# Side-chain substitutions in a minibinder for hemerythrin

## The starting design

The target was hemerythrin, a helical iron-binding protein, and the binder was a miniprotein of 70 residues. All structures and changes in binding described here came from a computer model's assessment of predicted interfaces, and none was measured.

Target sequence: MSLIKWNDSFSVKVAEIDKQHQKLIVMINDLNDAMKQGKGKDVLGKIINGLVEYTATHFKTEENYFKQFNYPQALAHKKEHDAFVQKVSEFKDEFEKGKISLTLEVMKFLSDWLRNHIKGTDKHYSQFFNEHGLK

Starting binder sequence: SRRERRRELEEFLREAIDNIEFARRKLRKKRAELAEDPDNEDTIEDIEFYEYFLDYFRERRRELERKLRQ

In silico complex, binder last:
């Protein structure tokens, strides 16, 4: 069973961004599945690296639109992005050094953060982007 | 090697025990939260998440304990 299942409540009414959110959800579910299957550190590390890289790409997409349209909440939104990037980078570094293993706590943090950010903070820009012609 | 495999199993067992303890603590907290806000969908989802993994890791622990006794 997937850890996060996409449904219409996740939509921010911008097709490009919804597609990126769906891909992030797939990557979180892949990490969860690998953990449940007892995959080794190499497999988990590759999934984590991919998640970090794609998250950065996704955040850049949103932040470029914030700049293009002068989104009023851009600074506060970026602070959430920066905090997440910092936390995931710390996790990745400790995981690669063998200082921590993938745990339920880490998986819950990642899934909760993504779900809350997409369904909360990202929703705040939906009407604004649509009014500027981004759909 | 047999010694290397045993160390690996012991690590998995420690992880299972840690995850069980974490899930139990979170369930206690989330169940208290649900009592104060019974229709909170996020809290309900969290409870389902922790209940699923609590059962999973308890079974995992039993399996690992069995293997380590052999």
């Amino acid at each position: 069973m997937s850890l996060i299942k996409w449904n219409d409540s996740f939509s921010v009414k911008v097709a490009e961004i919804d597609k990126q959110h769906q891909k992030l959800i797939v990557m979180i579910n892949d990490l969860n599945d690998a953990m449940k299957q007892g995959k080794g550190k190499d497999v988990l590390g590759k999934i984590i690296n991919g998640l970090v890289e794609y998250t950065a790409t996704h955040f850049k997409t949103e932040e470029n639109y914030f700049k293009q349209f002068n989104y009023p909440q851009a600074l506060a939104h970026k602070k959430e992005h920066d905090a997440f990037v910092q936390k995931v980078s710390e996790f990745k570094d400790e995981f690669e050094k063998g200082k921590i293993s993938l745990t339920l706590e880490v998986m819950k943090f990642l899934s909760d953060w993504l779900r809350n950010h997409i369904k909360g903070t990202d929703k705040h820009y939906s009407q604004f982007f649509n009014e500027h012609g981004l759909k | 090697s047999r010694r290397e495999r045993r160390r690996e199993l012991e690590e998995f067992l420690r992880e299972a025990i840690d995850n069980i303890e974490f899930a139990r603590r979170k369930l206690r907290k989330k169940r208290a939260e649900l009592a104060e806000d019974p229709d909170n969908e996020d809290t309900i989802e969290d409870i389902e998440f922790y209940e699923y993994f609590l059962d999973y890791f308890r079974e995992r622990r039993r399996e690992l304990e069995r293997k380590l006794r052999q």

The binder lay with two helices against a mostly helical surface. From helix 1, N19 hydrogen-bonded to the backbone of target L104, while F22 rested against target L104 and E105. Helix 2 presented a row of aromatic rings, F49, Y50, Y52, F53 and Y56, across target L3, M35, K36, L104 and K108. Binder D46 formed a salt bridge with target K108, although it also lay near the similarly charged target D112.

Each mutant was compared with the reference, the leading design at that point. Substitutions always refer to the binder.

## E45K + D46E + Y50F + Y52S

In helix 2, E45 grazed target R115, D46 and Y50 met target K108, and Y52 lay against target K36. The mutant underperformed the starting design in silico and was set aside. The model could not place it reliably. A positive charge near R115 or the loss of a ring beside K36 might have contributed.

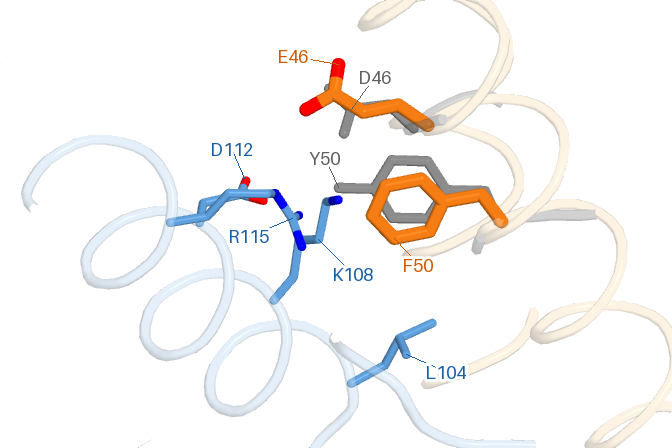
Y50F and D46E overlaid on the earlier pose near target L104, K108, D112 and R115, with old side chains gray, new ones orange and target residues blue. Each close-up shows one of several predicted models, with close polar atoms joined by dashes; the discussion ignores those that don't recur across predictions.

## F12M + E15D + F53Y

F12 had no persistent contact, E15 brushed target S101, and F53 sat among target M35, K36 and L104. The predicted effect was strongly positive, and this mutant became the reference.

Y53 stayed against K36 and L104 and hydrogen-bonded to target N32. M12 just reached target G38, D15 still brushed S101, and binder Y52 gained target M1. Tyrosine adds a hydroxyl while preserving the ring, an attractive explanation, although the three substitutions were not separated.

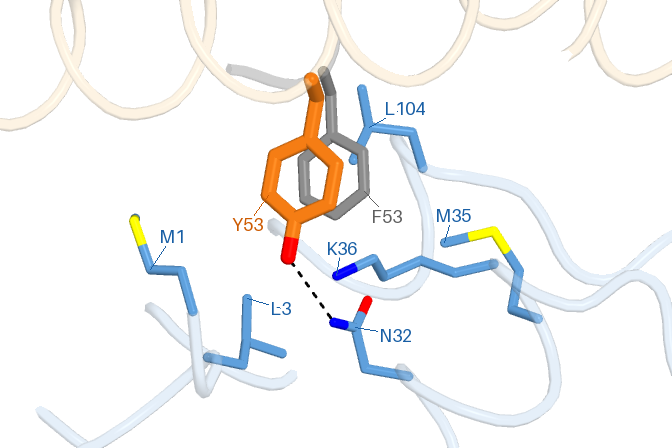
F53Y with target N32, M35, K36 and L104.

## F57A

F57, in helix 2, leaned on target M35. Cutting it back to alanine was predicted to be highly damaging, and no dependable binding mode remained. The ring probably covered the methionine, and may also have supported the binder's own fold, in ways a methyl group could not.

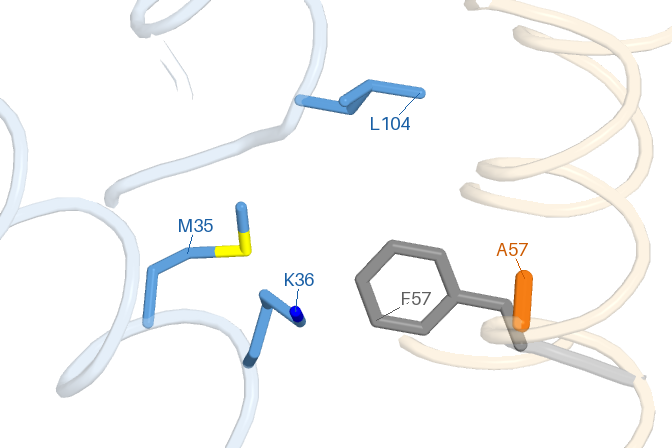
F57A overlaid on the earlier pose beside target M35, K36 and L104.

## Y53R

Y53 linked target N32, K36 and L104. The arginine mutant was far inferior by the score, and its placement was uncertain. Arginine can donate hydrogen bonds, but here it presumably brought an unwelcome charge between a lysine and a leucine while removing the ring.

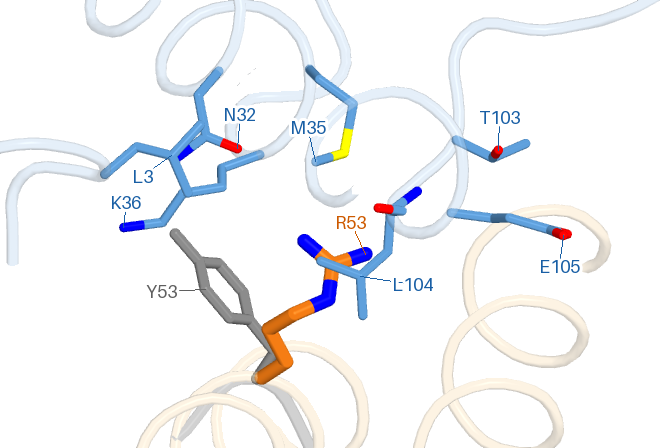
Y53R overlaid on the earlier pose among target N32, M35, K36 and L104.

## F49Q + Y52D + Y53V + Y56Q

F49 touched target L3, L104 and K108, while the three tyrosines all met target K36 and each made a hydrogen bond. Replacing the four was computed to be very unfavorable. No convincing complex emerged, probably because smaller, mostly polar side chains stripped helix 2 of much of its contact surface.

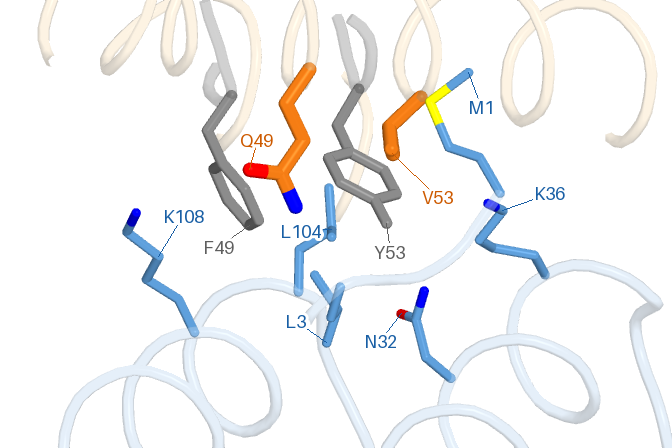
Y53V and F49Q with target L3, N32, K36, L104 and K108.

## D18L

D18, in helix 1, made no lasting contact with the target. With leucine there, the mutant outperformed the reference in silico and replaced it.

L18 made no lasting contact either, though binder F57 now reached target K36. The contacts do not explain the gain well. Leucine favors helices more than aspartate does, so it may have steadied helix 1.

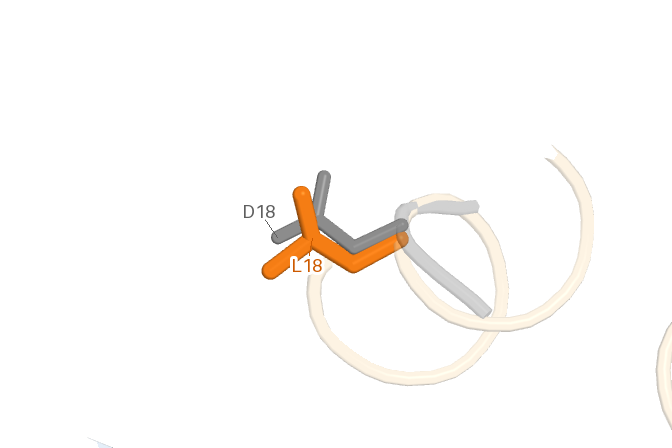
D18L, with no target residue near enough to be drawn.

## Y56M

Y56 lay along target K36 and hydrogen-bonded to its backbone. The predicted effect of methionine was strongly negative.

M56 still touched K36, but without that bond, and the binder moved. Binder R60 found the backbone of target M35, while Y52 lost its hydrogen bond to K36 and its contact with M1, and N19 no longer pressed against target L104. In this setting, the tyrosine apparently helped fix the binder's position.

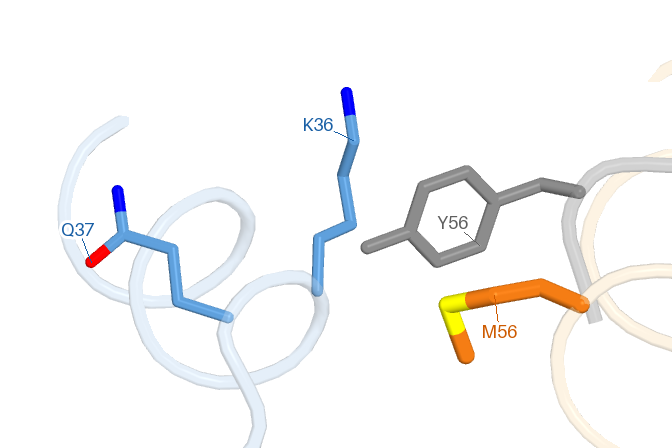
Y56M beside target K36 and Q37.

## N19D

N19 touched target L104 and hydrogen-bonded to its backbone. The aspartate mutant underperformed by a wide margin in silico.

D19 kept the touch but lost the bond. Binder F57 also left target K36, and R60 lost a hydrogen bond to the backbone of target Q37. Aspartate lacks asparagine's amide donor, and in this pose it seemingly found no substitute partner.

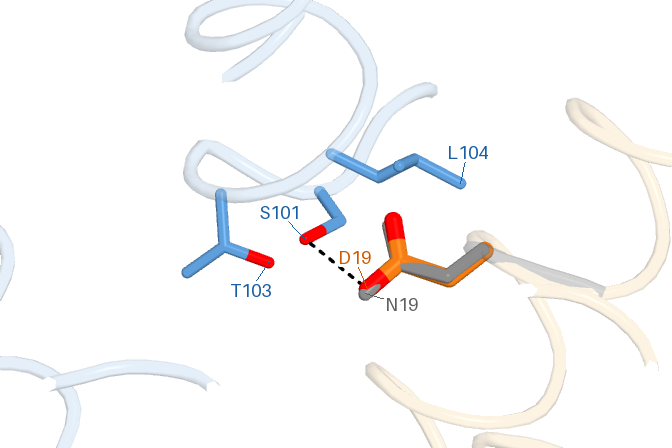
N19D near target S101, T103 and L104, with the old binder overlaid on the new pose.

## E10R + M12F + R25K + Y53M

E10 and R25 had no regular partners, M12 rested on target G38, and Y53 held its place by target N32, K36 and L104. The combination was predicted to be severely damaging, and the model settled on no clear arrangement. Losing the ring and hydroxyl at 53 was a plausible cause, though it was not isolated.

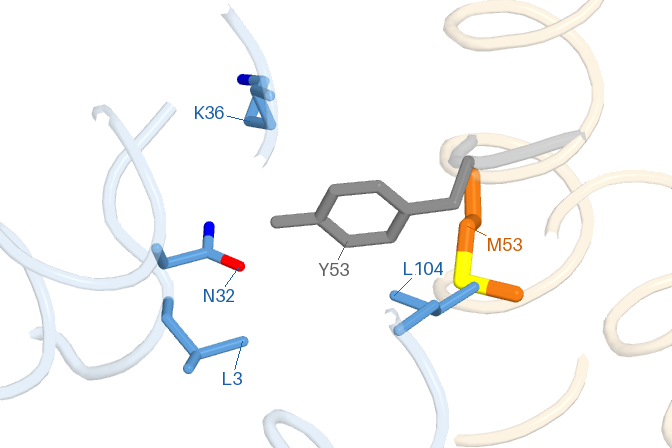
Y53M overlaid on the earlier pose with target L3, N32, K36 and L104.

## D15N + F49R + Y50F

D15 skimmed target S101, F49 touched target L3, L104 and K108, and Y50 touched K108. These substitutions were predicted to be tolerated, with essentially no change, so the reference stayed.

N15 hydrogen-bonded to S101, F50 covered L104 and K108, and binder R25 paired with target E105. R49 turned toward target M1 and L3 and bonded to the backbone of S2, but carried its charge close to K108. Gains and costs may have cancelled, with F50 taking over some of the coverage of L104.

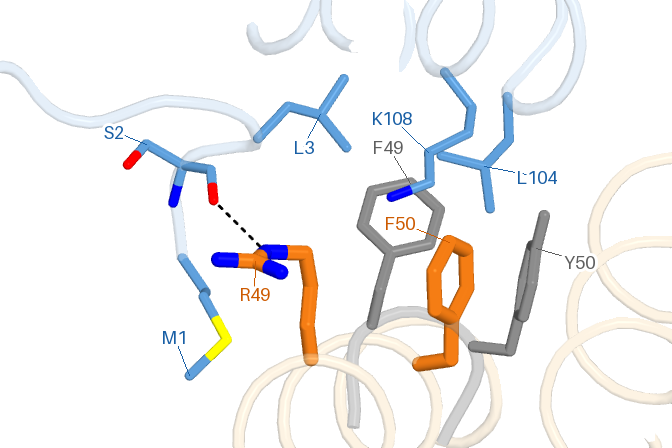
F49R and Y50F with target M1, S2, L3, L104 and K108.

## N19D + E21A + Y56M + R60L

N19, Y56 and R60 hydrogen-bonded to the backbones of target L104, K36 and Q37, respectively, while E21 had no steady partner. The mutant was superior by the score and became the reference.

The binder settled into a shifted position. D19 hydrogen-bonded to target S101, M56 lay against target M35 and K36, and L60 covered target G38, while A21 stayed clear. Binder D15 gained a salt bridge with target K41, L18 reached target I100, and F22 reached S101. In exchange, F49 left target L3, and Y52 and Y53 gave up contacts with K36.

N19D and Y56M had each been computed to be very unfavorable alone. The new position probably gave them partners that the old one could not, although no single substitution can be credited with the shift.

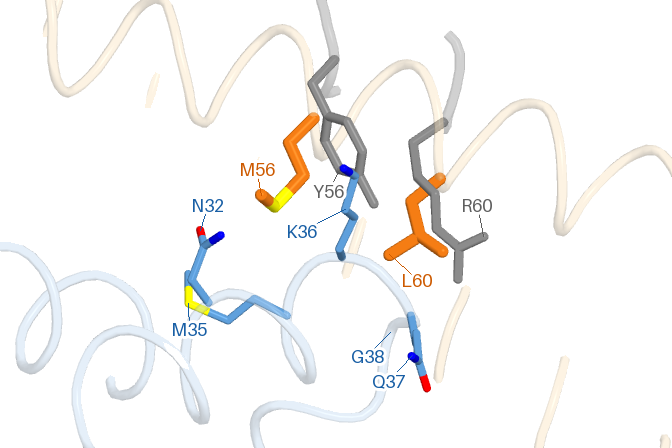
Y56M and R60L with target M35, K36, Q37 and G38.

## M12K + D42M + E45T + M56F

M12 touched target G38, D42 formed a salt bridge with target R115, E45 lay against R115, and M56 met target M35 and K36. This set was computed to be strongly unfavorable.

K12, M42 and T45 all lost touch with the target, and F56 made only glancing contacts. The binder slid, separating L18 from target I100 and F22 from target S101. Removing both acids beside R115 may have loosened one edge, and the rigid ring may have fitted less easily than methionine.

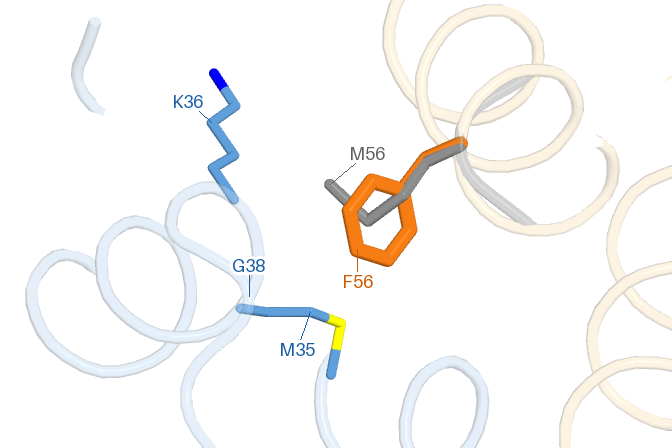
M56F near target M35, K36 and G38, with the old binder overlaid on the new pose.

## A23I + F49M + Y52R + F57Q

A23 grazed target L104, F49 spanned target L104, M107, K108 and S111, Y52 touched target L3, and F57 covered target M35 and L104. The mutant fell far below the reference in silico, with no trustworthy placement. Three rings had gone at once, probably eroding the nonpolar center of the interface.

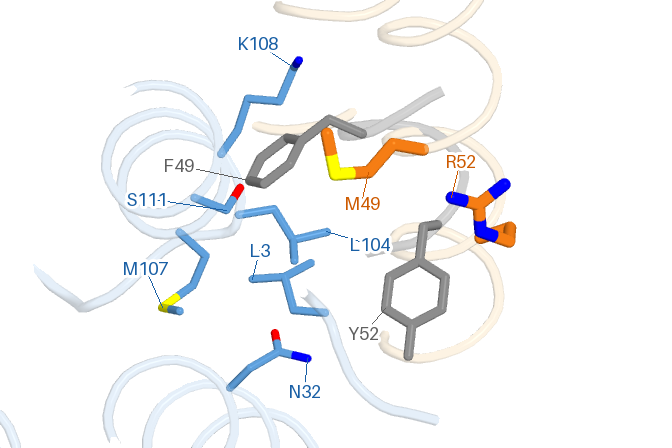
F49M and Y52R with target L3, L104, M107, K108 and S111.

## F22A

F22 lay across target S101, L104 and E105. Alanine had a large negative predicted effect.

A22 scarcely reached L104. Although binder Y52 gained a hydrogen bond to target N32, the salt bridges from D15 to target K41 and from D42 to target R115 disappeared. The ring thus seemed to brace the wider interface as well as cover its own patch.

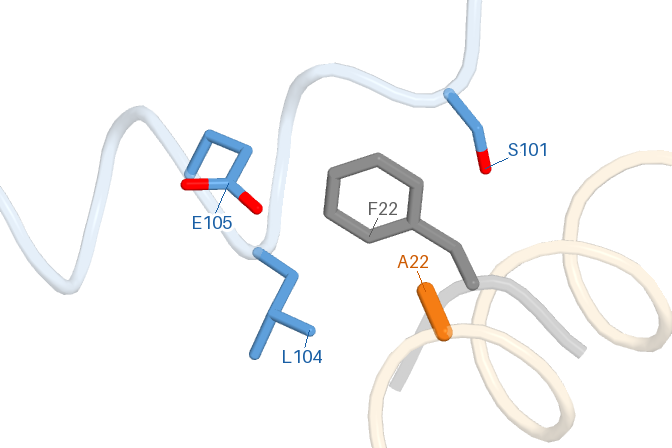
F22A beside target S101, L104 and E105.

## F22H + F49D + Y50Q + Y53W

All four original rings touched target L104, with F49 and Y50 also meeting target K108 and Y53 bonding to target N32. The mutant was markedly inferior by the score and could not be positioned with confidence. Polar groups around L104 were a likely liability, and tryptophan may have been too bulky at 53.

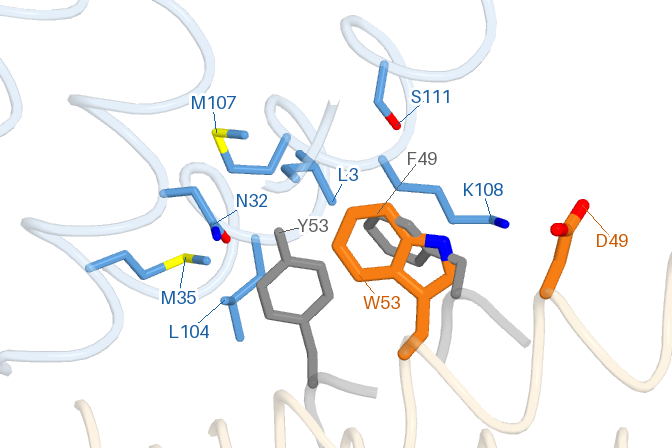
Y53W and F49D with target N32, M35, L104, M107 and K108.

## E45D + Y53K + F57L

E45 rested against target R115, Y53 touched target N32, M35, L104 and M107, and F57 shared M35 and L104. The change was predicted to be very damaging.

The binder was modelled in a different pose altogether. D45 engaged target Q20, K23 and Y54, K53 paired with target D30, and L57 had no consistent contact. These new polar interactions apparently could not make up for leaving the hydrophobic patch.

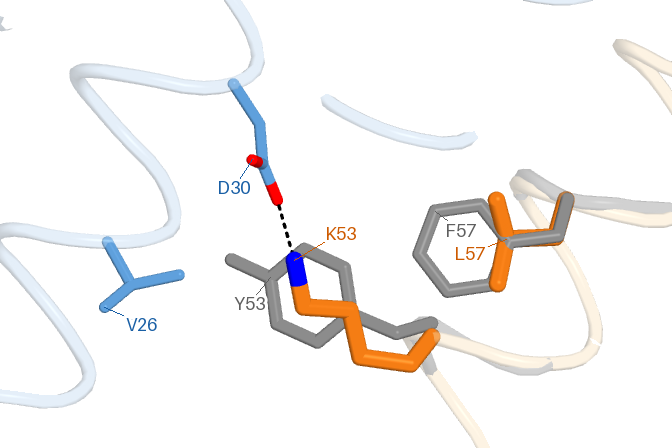
Y53K and F57L with target V26 and D30, the old binder overlaid on the new pose.

## F22H + A23W + F57V

F22 and F57 both touched target L104, which A23 only brushed. The mutant greatly underperformed in silico, and its binding mode was unresolved. Shrinking two hydrophobic anchors could account for this, as could crowding by tryptophan.

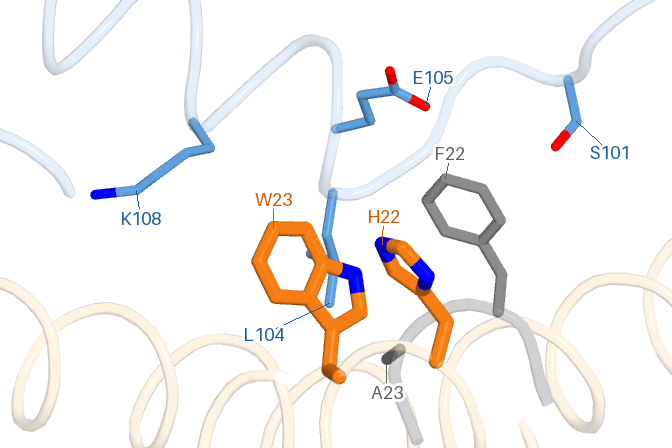
F22H and A23W overlaid near target S101, L104, E105 and K108.

## F22I + E45W + Y50I

F22 covered target S101, L104 and E105, E45 met target R115, and Y50 lay on target L104 and K108. The computed result was highly unfavorable.

I22 retained only S101, and I50 lost its contacts. W45 lay against R115, but binder D42 lost its salt bridge there. Hydrophobicity alone seemed insufficient, since the branched isoleucines did not reach L104 as the rings had.

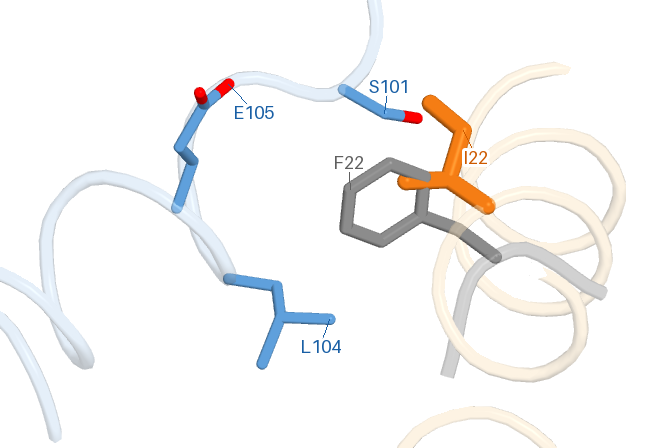
F22I beside target S101, L104 and E105.

## The final design

The best design overall combined F12M + E15D + F53Y, D18L, and N19D + E21A + Y56M + R60L. It far outperformed the starting design in silico, and its interface was predicted with confidence.

Final binder sequence: SRRERRRELEEMLRDAILDIAFARRKLRKKRAELAEDPDNEDTIEDIEFYEYYLDMFRELRRELERKLRQ

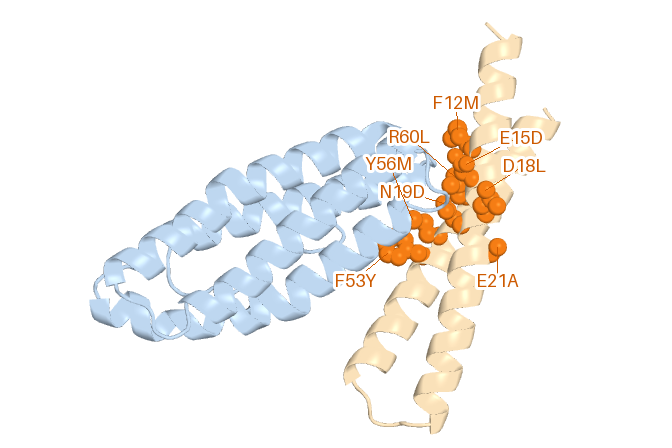
The final complex, with the target pale blue, the binder pale orange and side chains that differ from the start as orange spheres.

## What this target asks of a binder

The predictions favored aromatic coverage of target L104 and neighboring M35 and M107. Binder F22, Y53 and F57 had the clearest support, since a single substitution at each was very damaging in the model. Tyrosine at 53 also supplied a hydrogen bond to target N32. F49 and Y50 completed the cluster beside target K108, although arginine and phenylalanine, respectively, were tolerated there together in an earlier pose.

Around this center, the predictions favored acidic binder residues facing the target's basic rim: E8 with K39, D15 with K41, D42 with R115 and D46 with K108. Nonpolar M12, L18, M56 and L60 covered target G38, I100, M35 and K36, and D19 bonded to target S101. D19 and M56 were favored only as part of a group that shifted the pose.

The predictions argued against shrinking the rings at 22 and 57, placing a positive charge at 53, or exchanging several central aromatics for polar side chains at once.